A glutamate sits amid the isoleucine, valine and methionine side chains of the site studied here, a charged residue on a largely nonpolar patch of helices and loops. The target is a DUF1871 family protein, and the binder is a 120-residue nanobody (VHH). Every structure and outcome below reflects a prediction model's reading of the interface, and none was measured in a lab.

Target sequence: MTILEDVNEILFTKWDPIGVRGVAPADEYMSIAVEIIELCGDEADPSQIAKFLAEKRTQDMMIEMDKSTDARAAKEIAAVINARKVQ

Starting nanobody: EVQLAESGGGLVEPGGSLRLSCAASGRTSSILEMGWGRQAPGKQRELVATINLAGTIDYVDSVKGRFTISRDNAKNTVYLQMNSLKPEDTAVYYCNALSRKRGGGHERSWGQGTQVTVSS

Residues are numbered sequentially along each chain, not by an antibody scheme. In the starting design that glutamate, target Glu28, formed a salt bridge with Arg100 and a hydrogen bond with His106, both in the binder's CDR3 loop. His106 also lay against target Ile18, Tyr29 and Met61. In the same loop, Leu98 touched target Ile18 and Met61, the Gly105 backbone hydrogen-bonded to target Ser31, and Arg108 reached target Met61 and Met62.

From CDR1, Leu32 rested on target Ile18, Val20 and Glu28. In CDR2, Asn52 hydrogen-bonded to the backbone of target Ile18 and Gly19, while Leu53 and Ala54 met target Val23. Framework Trp110 leaned on target Met62.

## Trial 1: Arg108

Changing Arg108 to Gln in CDR3 made the nanobody far less likely to bind, by the model. The arginine had hydrogen-bonded to the backbone of target Met61 and lain along Met62, and the variant could not be placed reliably on the target. Glutamine also donates hydrogen bonds, but it is shorter and uncharged, and may have been unable to do both jobs.

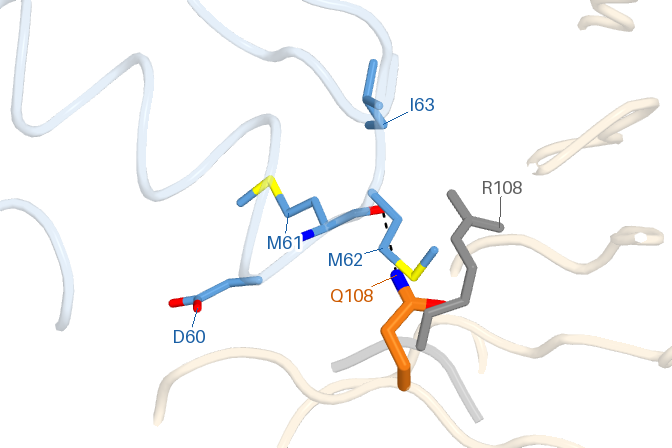
Binder Arg108 to Gln, with the old side chain in gray, the new one in orange, and target Asp60, Met61, Met62 and Ile63 in blue. Throughout, dashed lines are the polar contacts of just the one model drawn; some don't hold up in repeat predictions, and the text doesn't count them.

## Trial 2: Leu98

With Leu98 to Phe, also in CDR3, computed binding went down sharply. Leucine had fitted against target Ile18 and Met61, whereas the variant had no dependable binding mode. Both side chains are hydrophobic, so the likely difficulty was the size and rigidity of the ring.

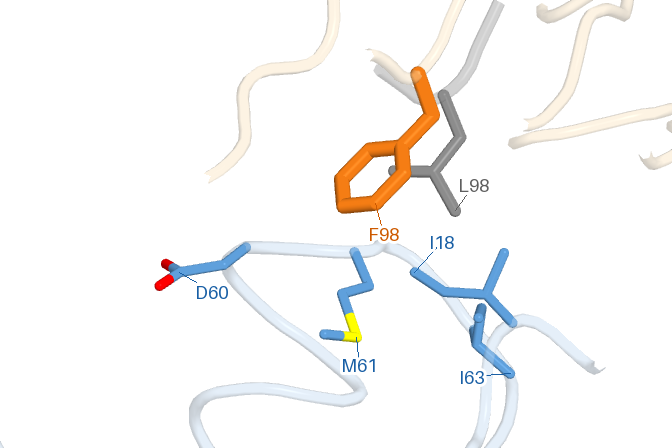
Binder Leu98 to Phe, with target Ile18, Asp60, Met61 and Ile63.

## Trial 3: Glu33, Thr56 and Gly103

Glu33 to Asp in CDR1, Thr56 to Ile in CDR2 and Gly103 to Pro in CDR3 were together predicted to be strongly deleterious. None of the original residues had kept a consistent contact with the target. Afterwards Asp33 grazed target Ile18, Ile56 grazed target Gly19, and Pro103 still had no lasting partner. These contacts do not explain the loss. Proline may have restricted the shape of CDR3, but it was not tested alone.

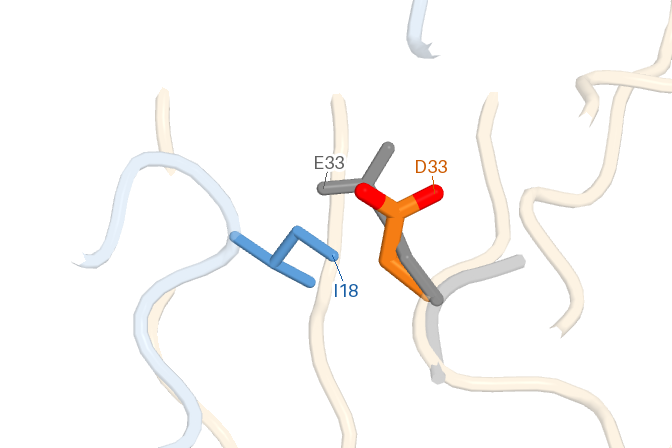
Binder Glu33 to Asp, with target Ile18.

## Trial 4: Gly104

The CDR3 substitution Gly104 to Tyr was inferior by the score to the running best, still the starting design. Glycine had only brushed target Ser31, while tyrosine spread over Ser31, Val34 and Glu35. The added surface did not pay off, perhaps because accommodating a large ring disturbed the loop.

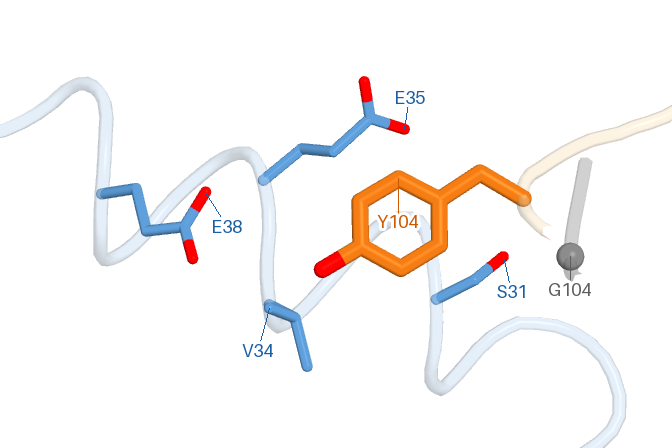
Binder Gly104 to Tyr, with target Ser31, Val34, Glu35 and Glu38.

## Trial 5: Arg100

Arg100 to His in CDR3 was expected to reduce affinity. The salt bridge with target Glu28 gave way to a marginal contact. Histidine is shorter than arginine and mostly uncharged at neutral pH, which probably made it a poorer partner for the carboxylate.

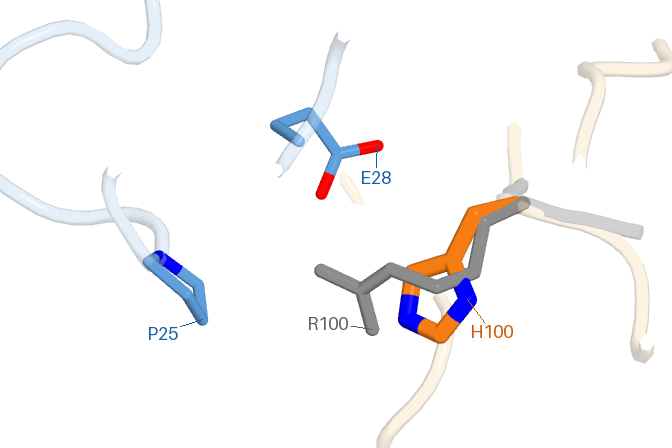
Binder Arg100 to His, with target Pro25 and Glu28.

## Trial 6: Gly104, Gly105 and Glu107

When CDR3 received Gly104 to Ala, Gly105 to Arg and Glu107 to Ala, computed binding went up. All three were carried forward in the new running best. The backbone hydrogen bond to target Ser31 moved from binder position 105 to 104. Arg105 came close to the like charge of target Lys56, position 107 remained at the fringe of target Asp60, and binder His106 lost its contact with target Ile18.

The contacts offer no clear reason for the gain. Replacing two glycines may have steadied the loop, and removing a negative charge near target Asp60 may have eased repulsion, but no single substitution can take the credit.

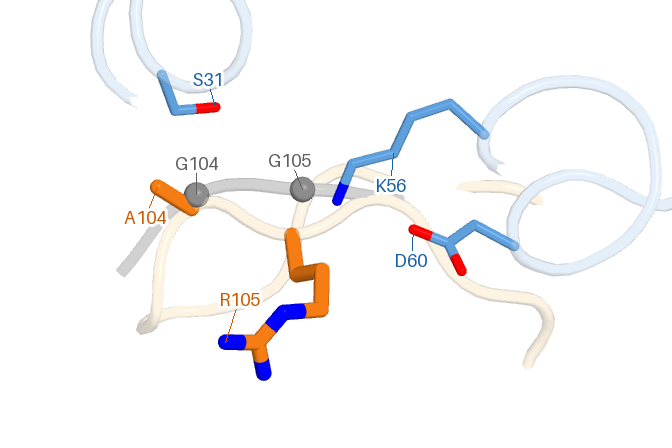
Binder Gly105 to Arg and Gly104 to Ala, with target Ser31, Lys56 and Asp60.

## Trial 7: Ala54, Ala104 and His106

Ala54 to Arg in CDR2, combined with Ala104 to Gly and His106 to Tyr in CDR3, was far inferior by the score. In the running best, Ala54 had skimmed target Gly19 and Val23, Ala104 had bonded to target Ser31, and His106 had hydrogen-bonded to target Glu28 while resting on Tyr29 and Met61. The model found no convincing arrangement for the variant. Crowding at 54 or 106 and a looser loop at 104 were all possible causes.

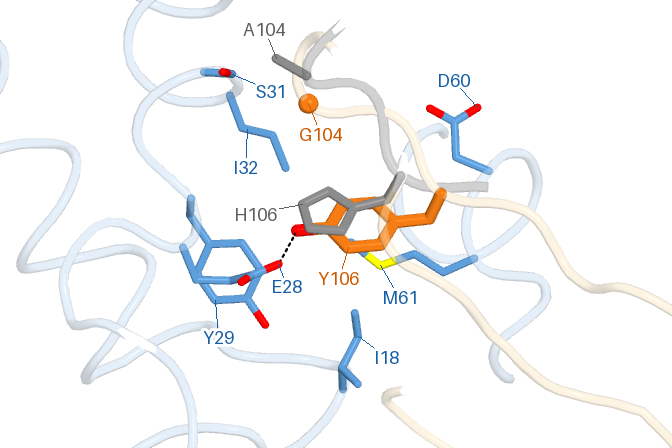
Binder His106 to Tyr and Ala104 to Gly, with target residues including Glu28, Tyr29, Ser31 and Met61.

## Trial 8: Ala104

On its own, Ala104 to Val was predicted to be beneficial, and the variant became the running best. The backbone hydrogen bond to target Ser31 was unchanged, so this residue's contacts do not explain the gain. Valine's branched side chain limits backbone motion and may have helped hold CDR3 in a suitable shape. Elsewhere in this design, binder Arg105 lay against target Asp60 and formed a salt bridge with it, though it remained near Lys56.

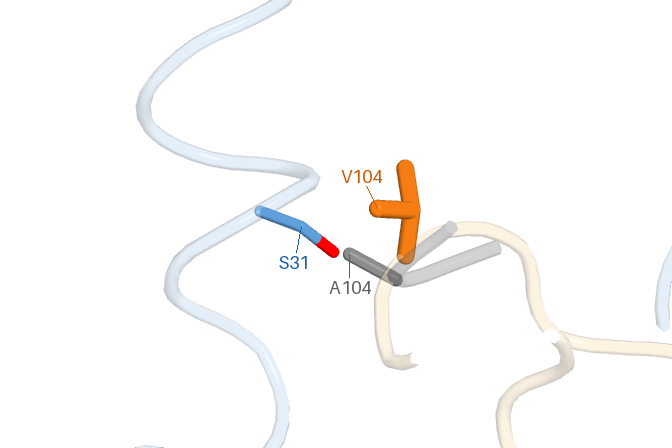
Binder Ala104 to Val, with target Ser31.

## Trial 9: Leu32, Leu98 and Ala107

Leu32 to Met in CDR1, with Leu98 to Ile and Ala107 to Arg in CDR3, was expected to reduce affinity greatly. Met32 still met target Ile18, Val20 and Glu28, Ile98 still met target Ile18 and Met61, and Arg107 gained a salt bridge with target Asp60. Binder Arg105 also paired with target Glu35, and binder His106 and Arg108 gained hydrogen bonds to the backbone of target Glu28 and Asp60, respectively.

The loss therefore came despite added polar contacts. The replacements for the leucines may have fitted less well, but the contacts do not establish a cause.

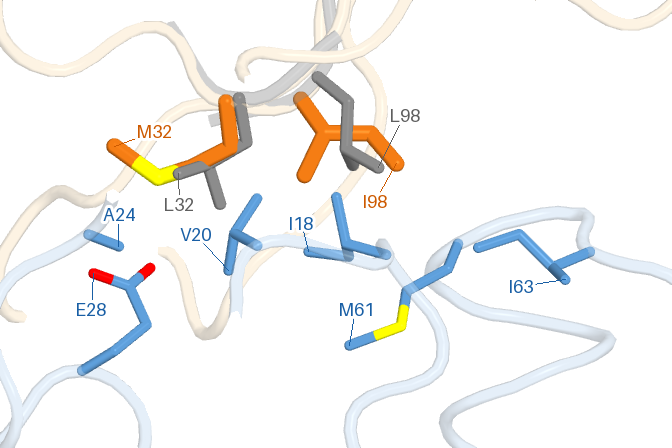
Binder Leu32 to Met and Leu98 to Ile, with target residues including Ile18, Val20, Glu28 and Met61.

## Trial 10: Val104

Val104 to Asn left the nanobody less likely to bind, by the model. Asparagine kept the backbone hydrogen bond to target Ser31 and also nestled against that residue. Together with the tyrosine and alanine variants, this suggested that a compact, branched, nonpolar side chain mattered more here than extra contact.

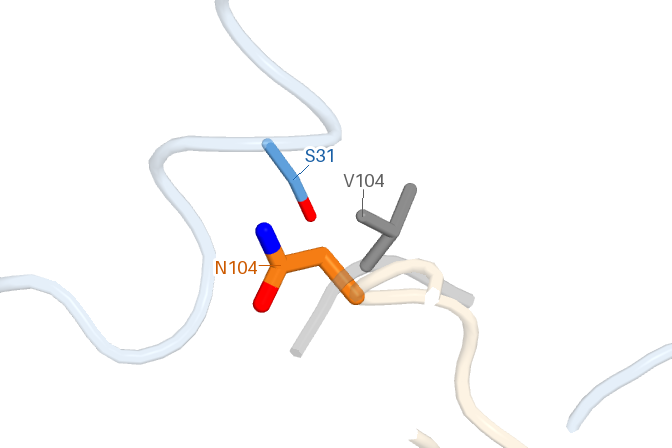
Binder Val104 to Asn, with target Ser31.

## Trial 11: His106

After His106 to Thr, computed binding fell steeply. Histidine had combined a hydrogen bond to target Glu28 with packing against Tyr29 and Met61, and without it the nanobody's placement became uncertain. Threonine has a hydroxyl group, but probably lacked the reach and flat surface to serve both roles.

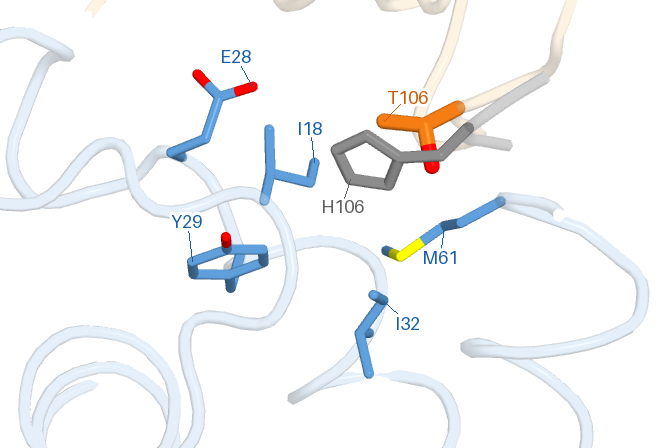
Binder His106 to Thr, with target Ile18, Glu28, Tyr29, Ile32 and Met61.

## Trial 12: Asn52, His106 and Arg108

The combination of Asn52 to Thr in CDR2 with His106 to Met and Arg108 to Ile in CDR3 was predicted to be highly deleterious. Asn52 had hydrogen-bonded to the target backbone at Ile18 and Gly19, His106 to target Glu28, and Arg108 to the target backbone at Met61. No trustworthy complex emerged. Methionine and isoleucine side chains cannot donate such bonds, a plausible cause, and the effect of Thr52 could not be separated.

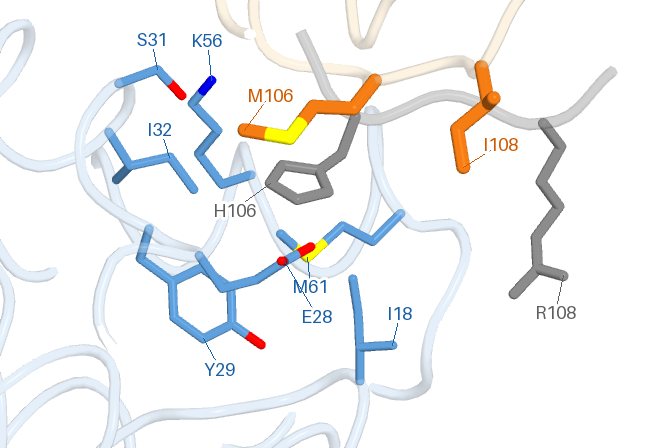
Binder His106 to Met and Arg108 to Ile, with target residues including Glu28, Tyr29 and Met61.

## Trial 13: Leu32, Leu53 and Leu98

Leu32 to Phe, Leu53 to Phe and Leu98 to Phe, one in each CDR, gave a design much inferior by the score. The leucines had covered a mostly nonpolar stretch of the target that included Ile18, Val20, Val23, Ala24 and Met61. The model could not settle the variant on this surface. Phe98 alone had already caused a large predicted loss, so little could be inferred about the other two rings.

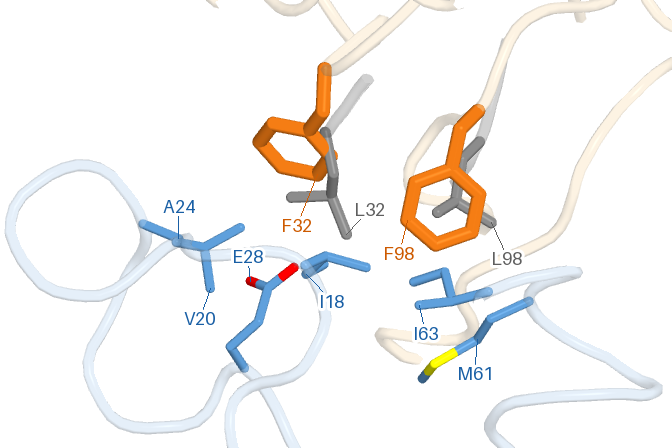
Binder Leu32 to Phe and Leu98 to Phe, with target residues including Ile18, Val20, Glu28 and Met61.

## Trial 14: Ala54

Ala54 to Met in CDR2 was expected to reduce affinity substantially. Alanine had made only glancing contact with target Gly19 and Val23, yet the variant had no well-defined position on the target. A light contact need not mean spare room, and the longer side chain may have crowded this target loop.

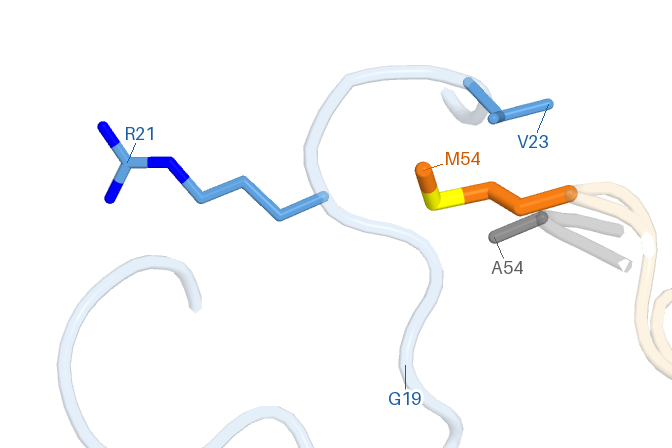
Binder Ala54 to Met, with target Gly19, Arg21 and Val23.

## Trial 15: Ala54, Arg105 and His106

With Ala54 to Asp, Arg105 to Asp and His106 to Tyr, the nanobody was much less likely to bind, by the model. The substitutions replaced the small residue beside target Gly19 and Val23, the salt-bridge partner of target Asp60, and the histidine bonded to target Glu28. The resulting complex was too uncertain for its contacts to be read. Asp105 might suit target Lys56 but would be expected to repel Asp60, and either of the other changes could also have been responsible.

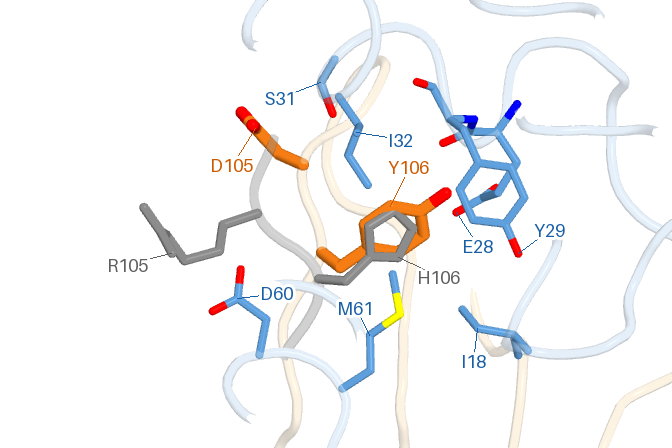
Binder His106 to Tyr and Arg105 to Asp, laid onto the earlier design's pose, with target residues including Glu28, Tyr29, Asp60 and Met61.

## Trial 16: Leu32, Leu53 and Arg100

Leu32 to Tyr, Leu53 to Ile and Arg100 to Tyr together sent computed binding far down. Leu32 had sat on target Ile18, Val20 and Glu28, and Leu53 on target Val23 and Ala24. Arg100 had held target Glu28 through both its carboxylate and its backbone. The variant yielded no reliable binding geometry. Tyrosine cannot replace the positive charge at 100, although the reshaped side chains at 32 and 53 may also have contributed.

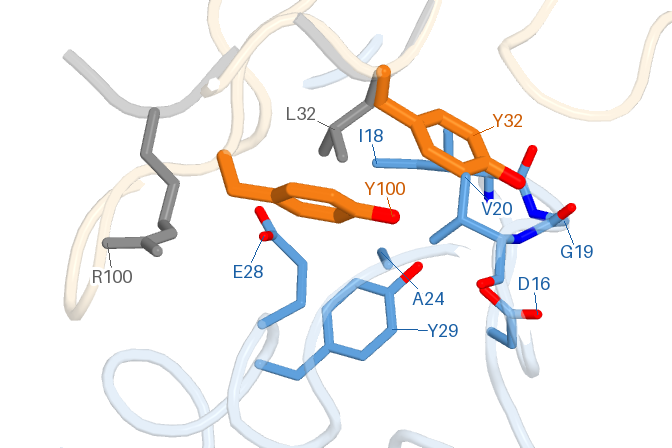
Binder Leu32 to Tyr and Arg100 to Tyr, laid onto the earlier design's pose, with target residues including Ile18, Val20, Ala24 and Glu28.

## Trial 17: Ala54

The single substitution Ala54 to Val was predicted to be severely deleterious. Where alanine had sat lightly beside target Gly19 and Val23, valine left the model unsure of the whole complex. As with methionine, limited space was the simplest inference, here even for a modest increase in size.

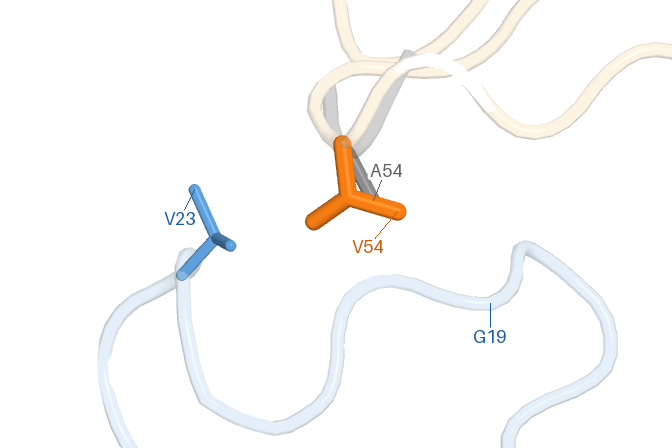
Binder Ala54 to Val, with target Gly19 and Val23.

## The overall best design

The best design came from trial 8. It differed from the start by Gly104 to Val, Gly105 to Arg and Glu107 to Ala, all in CDR3. It was superior to the start by the score, and its interface was predicted with confidence.

Final nanobody: EVQLAESGGGLVEPGGSLRLSCAASGRTSSILEMGWGRQAPGKQRELVATINLAGTIDYVDSVKGRFTISRDNAKNTVYLQMNSLKPEDTAVYYCNALSRKRGVRHARSWGQGTQVTVSS

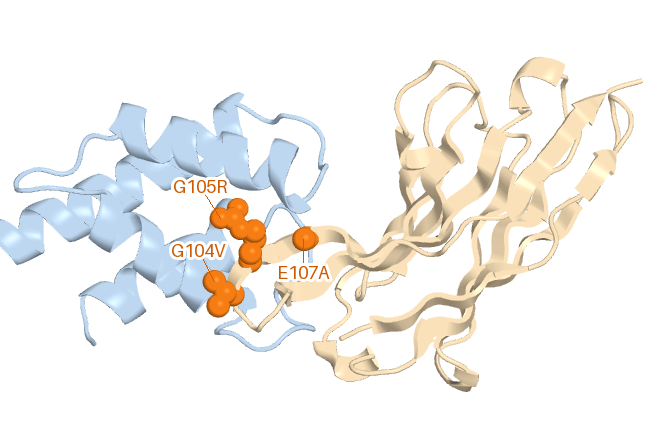
The whole final complex, with the target in pale blue, the binder in pale orange, and the side chains that differ from the start as orange spheres.

## What this target wants from a binder

The predictions favored a CDR3 that combined polar bonds with close packing. That meant a long, positive side chain at 100 for target Glu28, histidine at 106 for target Glu28, Tyr29 and Met61, and arginine at 108 for the target's Met61 backbone and Met62. Valine was the best residue tried at 104, where the backbone bonded to target Ser31. Arg105 and Ala107, near target Asp60, were favored only as part of a group.

On the nonpolar surface, the favored design kept leucine at 98 against target Ile18 and Met61, and a small alanine at 54. It also kept Leu32, Leu53 and the backbone-binding Asn52, though these were changed only in combinations. Framework Leu47 and Trp110 covered target Met62 and were never varied.

The predictions argued against enlarging binder position 54, placing an aromatic ring at 98 or 104, and shortening the side chains at 100, 106 or 108. Added contacts alone were not a dependable sign of better computed binding.